# Minibinder substitutions against a bacterial 2-iminobutanoate/2-iminopropanoate deaminase

Target deaminase: MKKIVYTKNAPAPIGPYSQAVRYGNLVLVSGQVAINPATGQFESGDIKSQTKLVMENLKAILLEEGLSFAEVLKCSIFIKDMNDFPVINEIYGGYFKSEPPARETVEVARLPKDALVEISLIAGIDA

Starting minibinder: GPTFAELYFAYKYALEDNPNPEMYDAVMKAVDESSLSDKDKEKLKDMLKDIMRLLEKRIERLNQ

The predicted pose of the binder on its target:
């Protein structure tokens, strides 16, 4: 049975989606943009600040299920401008100690809130 | 003075870096002494308390 995951330390859903869903040993996390969970407002800062906030939002959702980035199996990265990839990659990489997850990165025409980056992930619970 | 959001992340990082009772008490005291409204102090403490609870649960699991 699927379980709806919610934490007050990540942005509340503003539409027909959950922050994450747990099914069996998988946790599927909705794509995060740079919305500040403390204010509920989109932070229109530079790519460095947006990427950091995205990763912190993902971290909070993982923590609600007792997980960290060590349990992440796959990330999907959606970016507005591929020229930002080196900056995104540096910050993103700082969240993984070793054995990084599977990954895809694509440039998109537009993201919600005109965000510069959105990242979703799938994590696995190890018994 | 510092905004709600600035204090939230500063104290979140402090707890993540040092998830112990002494740090928790220091953070809660710092929120009470801040220039935030009483309503915002209560909201901030509630969010940080939840972070600390989850950090403690994860640390406990990892020590098993």
């Amino acid at each position: 049975m699927k379980k709806i995951v919610y934490t007050k330390n990540a942005p509340a859903p503003i539409g027909p989606y959950s922050q994450a869903v747990r099914y069996g040993n998988l946790v599927l996390v909705s794509g995060q943009v740079a919305i500040n969970p403390a204010t509920g407002q989109f932070e229109s800062g530079d790519i460095k600040s947006q990427t950091k906030l995205v990763m912190e939002n993902l971290k909070a959702i993982l923590l609600e299920e007792g997980l960290s980035f060590a349990e992440v199996l796959k990330c999907s990265i959606f970016i507005k401008d591929m020229n930002d990839f080196p900056v995104i990659n540096e910050i993103y990489g700082g969240y993984f100690k070793s054995e990084p997850p599977a990954r895809e990165t694509v440039e998109v025409a537009r993201l919600p809130k005109d965000a510069l980056v959105e990242i979703s992930l799938i994590a696995g619970i190890d018994a | 003075g510092p905004t709600f959001a600035e204090l939230y992340f500063a104290y979140k990082y402090a707890l993540e870096d040092n998830p112990n009772p002494e740090m928790y008490d220091a953070v809660m005291k710092a929120v009470d002494e801040s220039s935030l409204s009483d309503k915002d102090k209560e909201k901030l403490k509630d969010m940080l308390k939840d972070i600390m609870r989850l950090l403690e649960k994860r640390i406990e699991r990892l020590n098993q």

Every structure and binding outcome here came from computation rather than experiment.

## Design 1: Lys12His + Asp46Val

Computed binding went down sharply with Lys12His + Asp46Val. In the parent (the best design so far), binder Lys12 on helix 1 formed a salt bridge with target Glu56, and Asp46 on helix 3 formed another with target Lys8. The variant had no reliable pose. Removing both charge pairs was a plausible cause, though their effects could not be separated.

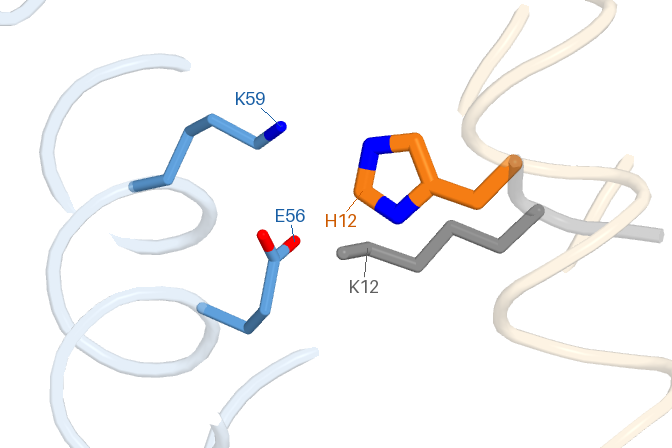
Lys12His near target Glu56 and Lys59, with the old side chain gray, the new one orange and target residues blue. In every panel, a dashed line is a polar contact in that particular model; a bond that most other predictions lack is treated as absent in the text.

## Design 2: Arg58Gln

Arg58Gln lowered computed binding. From helix 3, the arginine had lain against target Leu63, Leu67 and Ser68, hydrogen-bonded to Ser68 and the Gly66 backbone, and formed a salt bridge with Glu71. The shorter, neutral glutamine only grazed this patch, so it apparently supplied neither the packing nor the polar bonds.

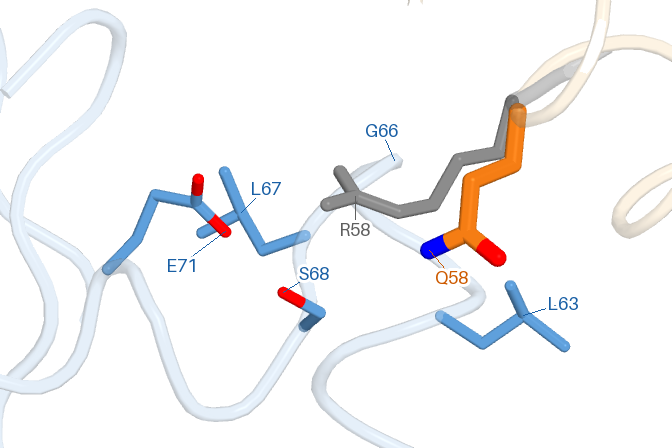
Arg58Gln with target Leu63, Gly66, Leu67, Ser68 and Glu71.

## Design 3: Phe4Trp + Lys12Asp

With Phe4Trp + Lys12Asp, computed binding went far down. Binder Phe4 had rested on target Ala38, and no dependable pose showed where the larger ring would settle. Aspartate at position 12 replaced the partner of target Glu56 with a like charge, a likely penalty, although the tryptophan may also have contributed.

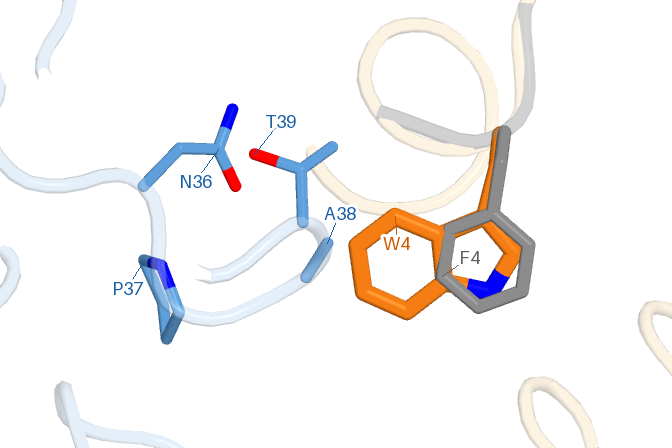
Phe4Trp, with the variant laid onto the parent's pose, beside target Asn36, Pro37, Ala38 and Thr39.

## Design 4: Phe9Val

Phe9Val alone brought a large drop in computed binding. This helix 1 ring had packed against target Asn36, Pro37 and Leu53, and without it the binder could not be placed with confidence. Valine kept the hydrophobic character but probably lacked the reach to span the target's loop and helix.

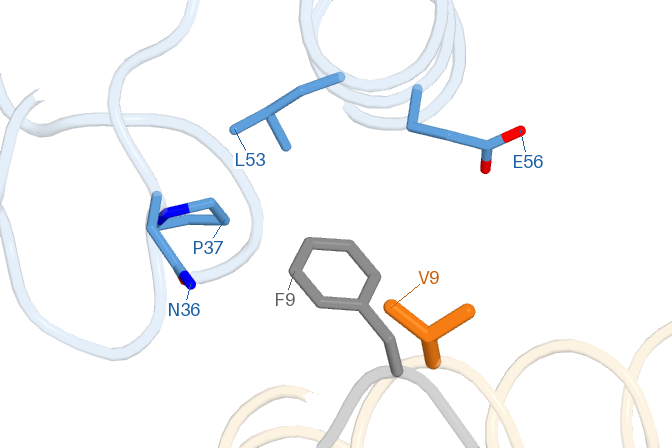
Phe9Val with target Asn36, Pro37, Leu53 and Glu56.

## Design 5: Leu54Ala

Leu54Ala sent computed binding sharply up. On helix 3, leucine had contacted target Leu63 and Glu64, whereas alanine touched only Leu63. Binder Arg53 gained a salt bridge to Glu64, and Lys57 a hydrogen bond to its backbone. Binder Asp50 lost its unfavorable proximity to Glu64 and paired with target Lys8.

The smaller side chain seemed to make room for polar partners around Glu64, outweighing lost packing of binder Phe9 on target Pro37 and binder Met47 on target Lys8. This design became the parent.

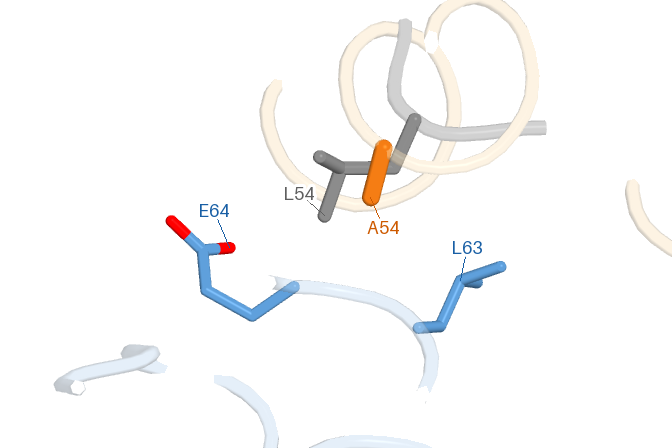
Leu54Ala with target Leu63 and Glu64.

## Design 6: Ile51Thr + Arg53His

Computed binding fell with Ile51Thr + Arg53His, both on helix 3. Threonine exchanged isoleucine's packing on target Asn9 for a hydrogen bond. Histidine gave up the salt bridge to target Glu64, although binder Lys57 formed one instead. The new polar contacts apparently did not repay the losses, and the Leu54Ala parent stayed.

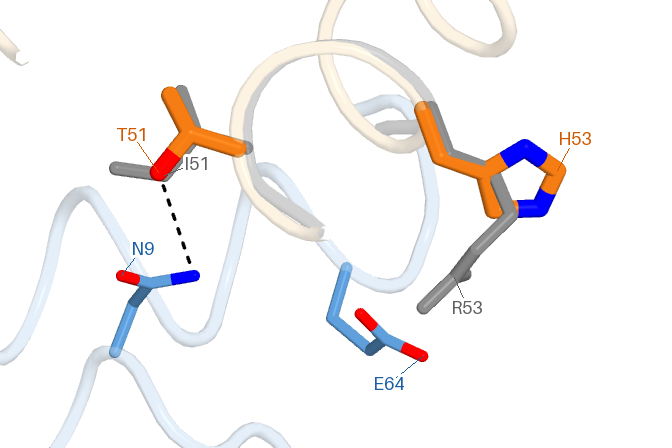
Ile51Thr + Arg53His with target Asn9 and Glu64.

## Design 7: Phe4Leu + Arg58Glu

Phe4Leu + Arg58Glu left computed binding about level. Leucine preserved the contact with target Ala38. Glutamate lost arginine's hydrogen bonds and its bridge to target Glu71 but still packed against Leu63 and Gly66, while binder Met47 returned to target Lys8. The contacts did not fully explain why a charge reversal was tolerated. Neither substitution was kept.

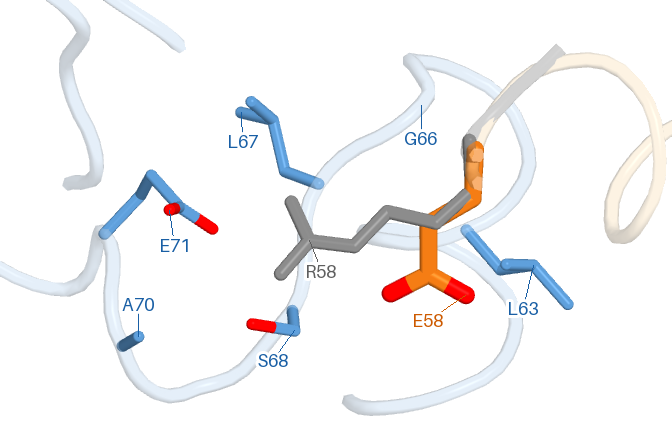
Arg58Glu with target Leu63, Gly66, Leu67, Ser68, Ala70 and Glu71.

## Design 8: Tyr8Ile

Computed binding went down steeply after Tyr8Ile. The helix 1 tyrosine had hydrogen-bonded to target Asn9 and packed against both Asn9 and Ala38. Isoleucine, shorter and without a hydroxyl, hardly reached either. Binder Met47 picked up contact with target Lys8, but this evidently could not replace a ring linking two target loops.

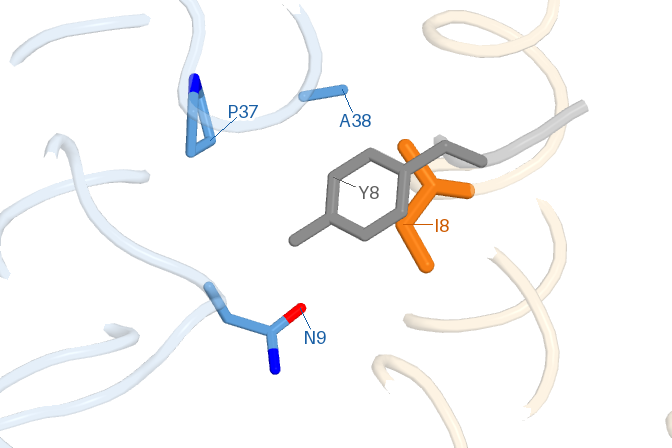
Tyr8Ile with target Asn9, Pro37 and Ala38.

## Design 9: Glu16Pro

Glu16Pro took computed binding down. The helix 1 glutamate had formed a salt bridge with target Lys59 while sitting near the like-charged Glu56. Proline made no lasting contact. Although binder Lys12 also ceased to lie near target Lys59, the lost bridge, and perhaps proline's disturbance of the helix, seemed to matter more than the relieved repulsions.

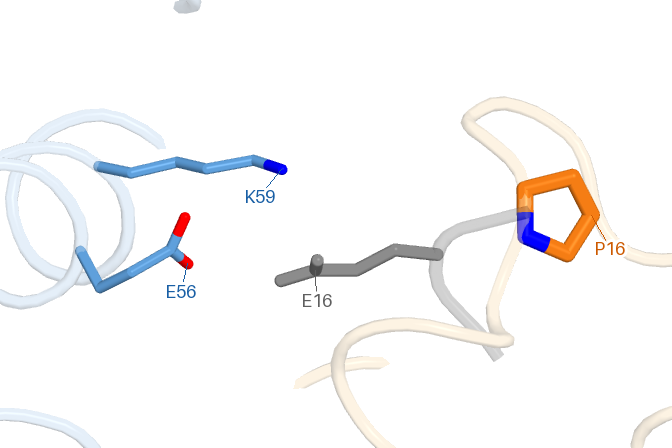
Glu16Pro with target Glu56 and Lys59.

## Design 10: Asp50Ser + Ile51Tyr

Asp50Ser + Ile51Tyr raised computed binding. Serine gave up the salt bridge to target Lys8 and only brushed that loop. Tyrosine kept isoleucine's contact with target Asn9 and extended to Ala60 and Leu63. Binder Lys57 gained a bridge to target Glu64, and binder Lys12 no longer sat close to target Lys59.

The ring's wider coverage was a plausible source of the gain, but neither substitution was tested alone. Both joined Leu54Ala in the new parent.

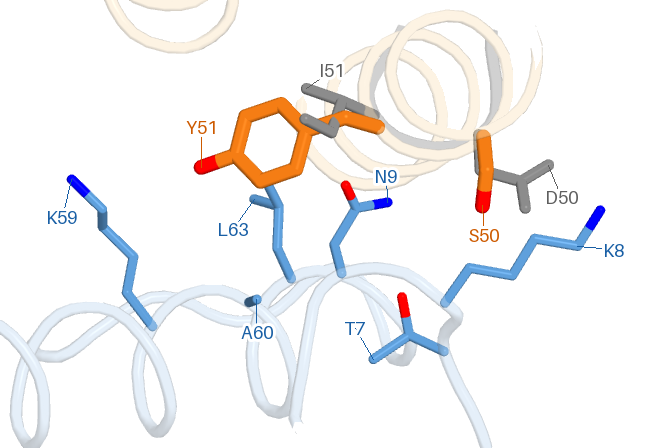
Asp50Ser + Ile51Tyr with target Thr7, Lys8, Asn9, Lys59, Ala60 and Leu63.

## Design 11: Ala5Ser

Computed binding went up with Ala5Ser. This helix 1 alanine had made only glancing contact with target Asn36, Ala38 and Thr39. Serine added a hydrogen bond to Asn36, suggesting that a small hydroxyl could engage the polar loop without crowding it. The substitution was carried forward.

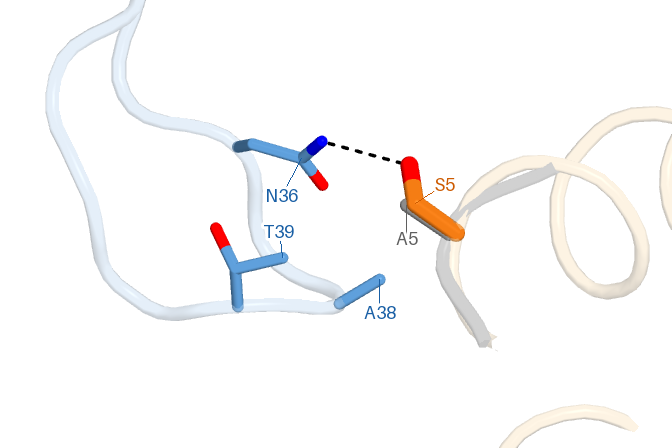
Ala5Ser with target Asn36, Ala38 and Thr39.

## Design 12: Ala54Pro

Ala54Pro reduced computed binding. Like the original leucine, proline touched target Glu64 as well as Leu63, and binder Lys57 lost both its bonds to Glu64. New hydrogen bonds from binder Ser50 to target Asn9 and binder Arg61 to the target Gly66 backbone did not compensate. Crowding Glu64 again looked costly, and proline may also have strained helix 3.

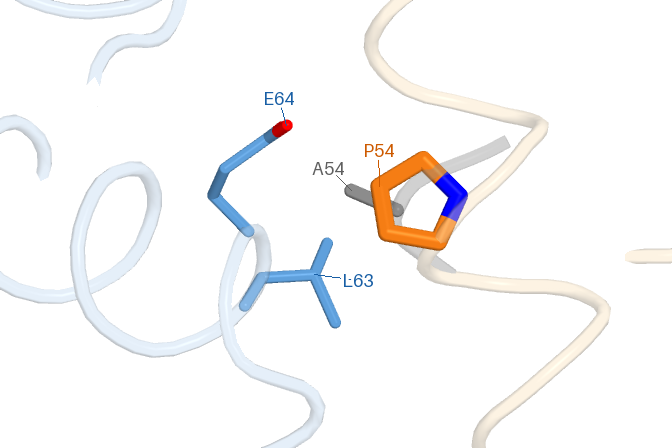
Ala54Pro with target Leu63 and Glu64.

## Design 13: Phe9Leu + Arg58Lys

A large fall in computed binding followed Phe9Leu + Arg58Lys. Leucine lost the ring's contacts with target Asn36 and Leu53. Lysine still packed on target Leu63 and Gly66 but lost arginine's polar bonds, while binder Arg61 gained contacts with target Gly66 and Glu71. The earlier Phe9Val result made position 9 the likelier cause, without proving it.

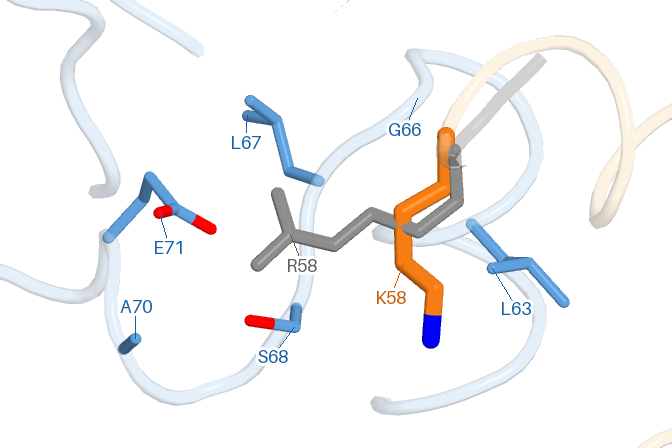
Arg58Lys with target Leu63, Gly66, Leu67, Ser68, Ala70 and Glu71.

## Design 14: Asn18Glu + Arg58Val

Computed binding held roughly steady with Asn18Glu + Arg58Val. Binder loop position 18 made no persistent target contact in either form. Valine lost arginine's polar bonds but packed against target Leu63, Gly66 and Leu67, and binder Met47 and Ser50 gained contacts on the target's Lys8–Asn9 loop. Retained packing, which Gln58 had largely lacked, may have cushioned the change. The parent was unchanged.

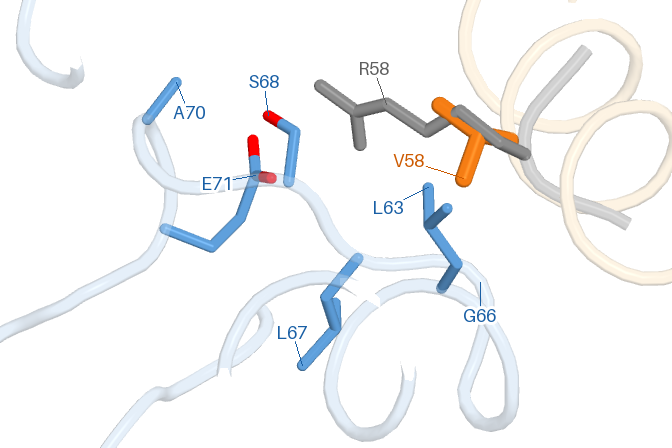
Arg58Val with target Leu63, Gly66, Leu67, Ser68, Ala70 and Glu71.

## Design 15: Phe4Trp + Arg61Met

Phe4Trp + Arg61Met drove computed binding far down. Tryptophan still rested on target Ala38. On helix 3, methionine contacted target Gly66 instead of Leu67 and removed a like-charge approach to Arg22. Elsewhere, binder Tyr8 lost its packing on target Asn9, and binder Lys57 its bridge to target Glu64. These losses may have driven the drop, but could not be assigned to either substitution.

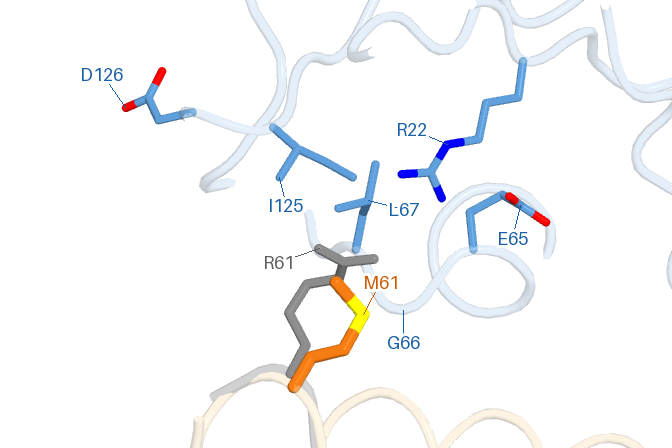
Arg61Met with target Arg22, Glu65, Gly66, Leu67, Ile125 and Asp126.

## Design 16: Tyr8Gln

Under Tyr8Gln, computed binding went down heavily. Glutamine lost the contacts with target Asn9 and only skimmed Asn36, Pro37 and Ala38. Binder Phe9 traded target Asn36 for Glu56, and binder Lys43 reached target Ala38. Since neither a polar nor an aliphatic replacement sufficed, tyrosine's combination of ring and distant hydroxyl was probably what suited this site.

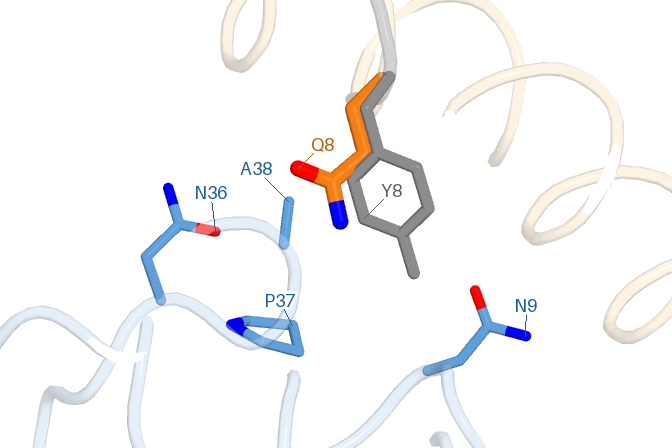
Tyr8Gln with target Asn9, Asn36, Pro37 and Ala38.

## The resulting binder

The best was design 11, carrying Ala5Ser + Asp50Ser + Ile51Tyr + Leu54Ala. Its computed binding was far above that of the start, with a confidently predicted interface.

Final sequence: GPTFSELYFAYKYALEDNPNPEMYDAVMKAVDESSLSDKDKEKLKDMLKSYMRALEKRIERLNQ

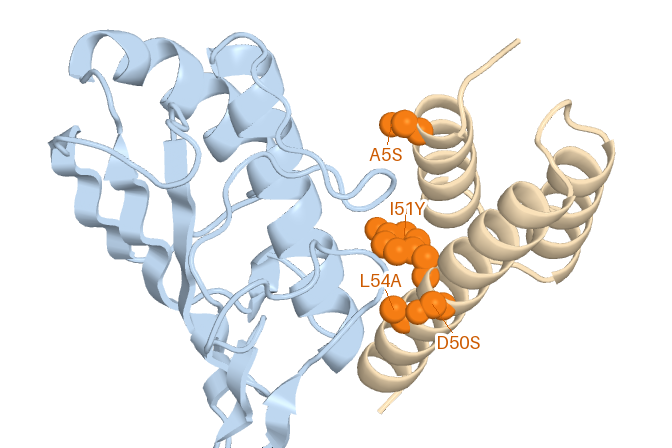
The whole final complex, with the target pale blue, the binder pale orange and side chains that differ from the start as orange spheres.

## What the predictions favor

On binder helix 1, the predictions favored two aromatics: Tyr8 against target Asn9 and Ala38, and Phe9 against target Asn36 and Leu53. A small hydroxyl at position 5 suited target Asn36. Complementary charges were preferred along the target helix, with binder Lys12 facing Glu56 and binder Glu16 facing Lys59, although Lys12 was only changed in pairs.

On helix 3, they favored alanine at position 54, leaving target Glu64 accessible to binder Lys57. Tyr51, introduced with Ser50, covered target Asn9, Ala60 and Leu63, while binder Asp46 paired with target Lys8. Arg58 offered both packing and polar bonds, but glutamate and valine kept some packing and were tolerated in paired substitutions.

The predictions argued against shrinking the rings at binder positions 8 and 9, bulk at 54, proline at 16 or 54, and glutamine at 58. Both designs with Trp4 and both lacking Lys12 also had much lower computed binding, though each carried a second substitution.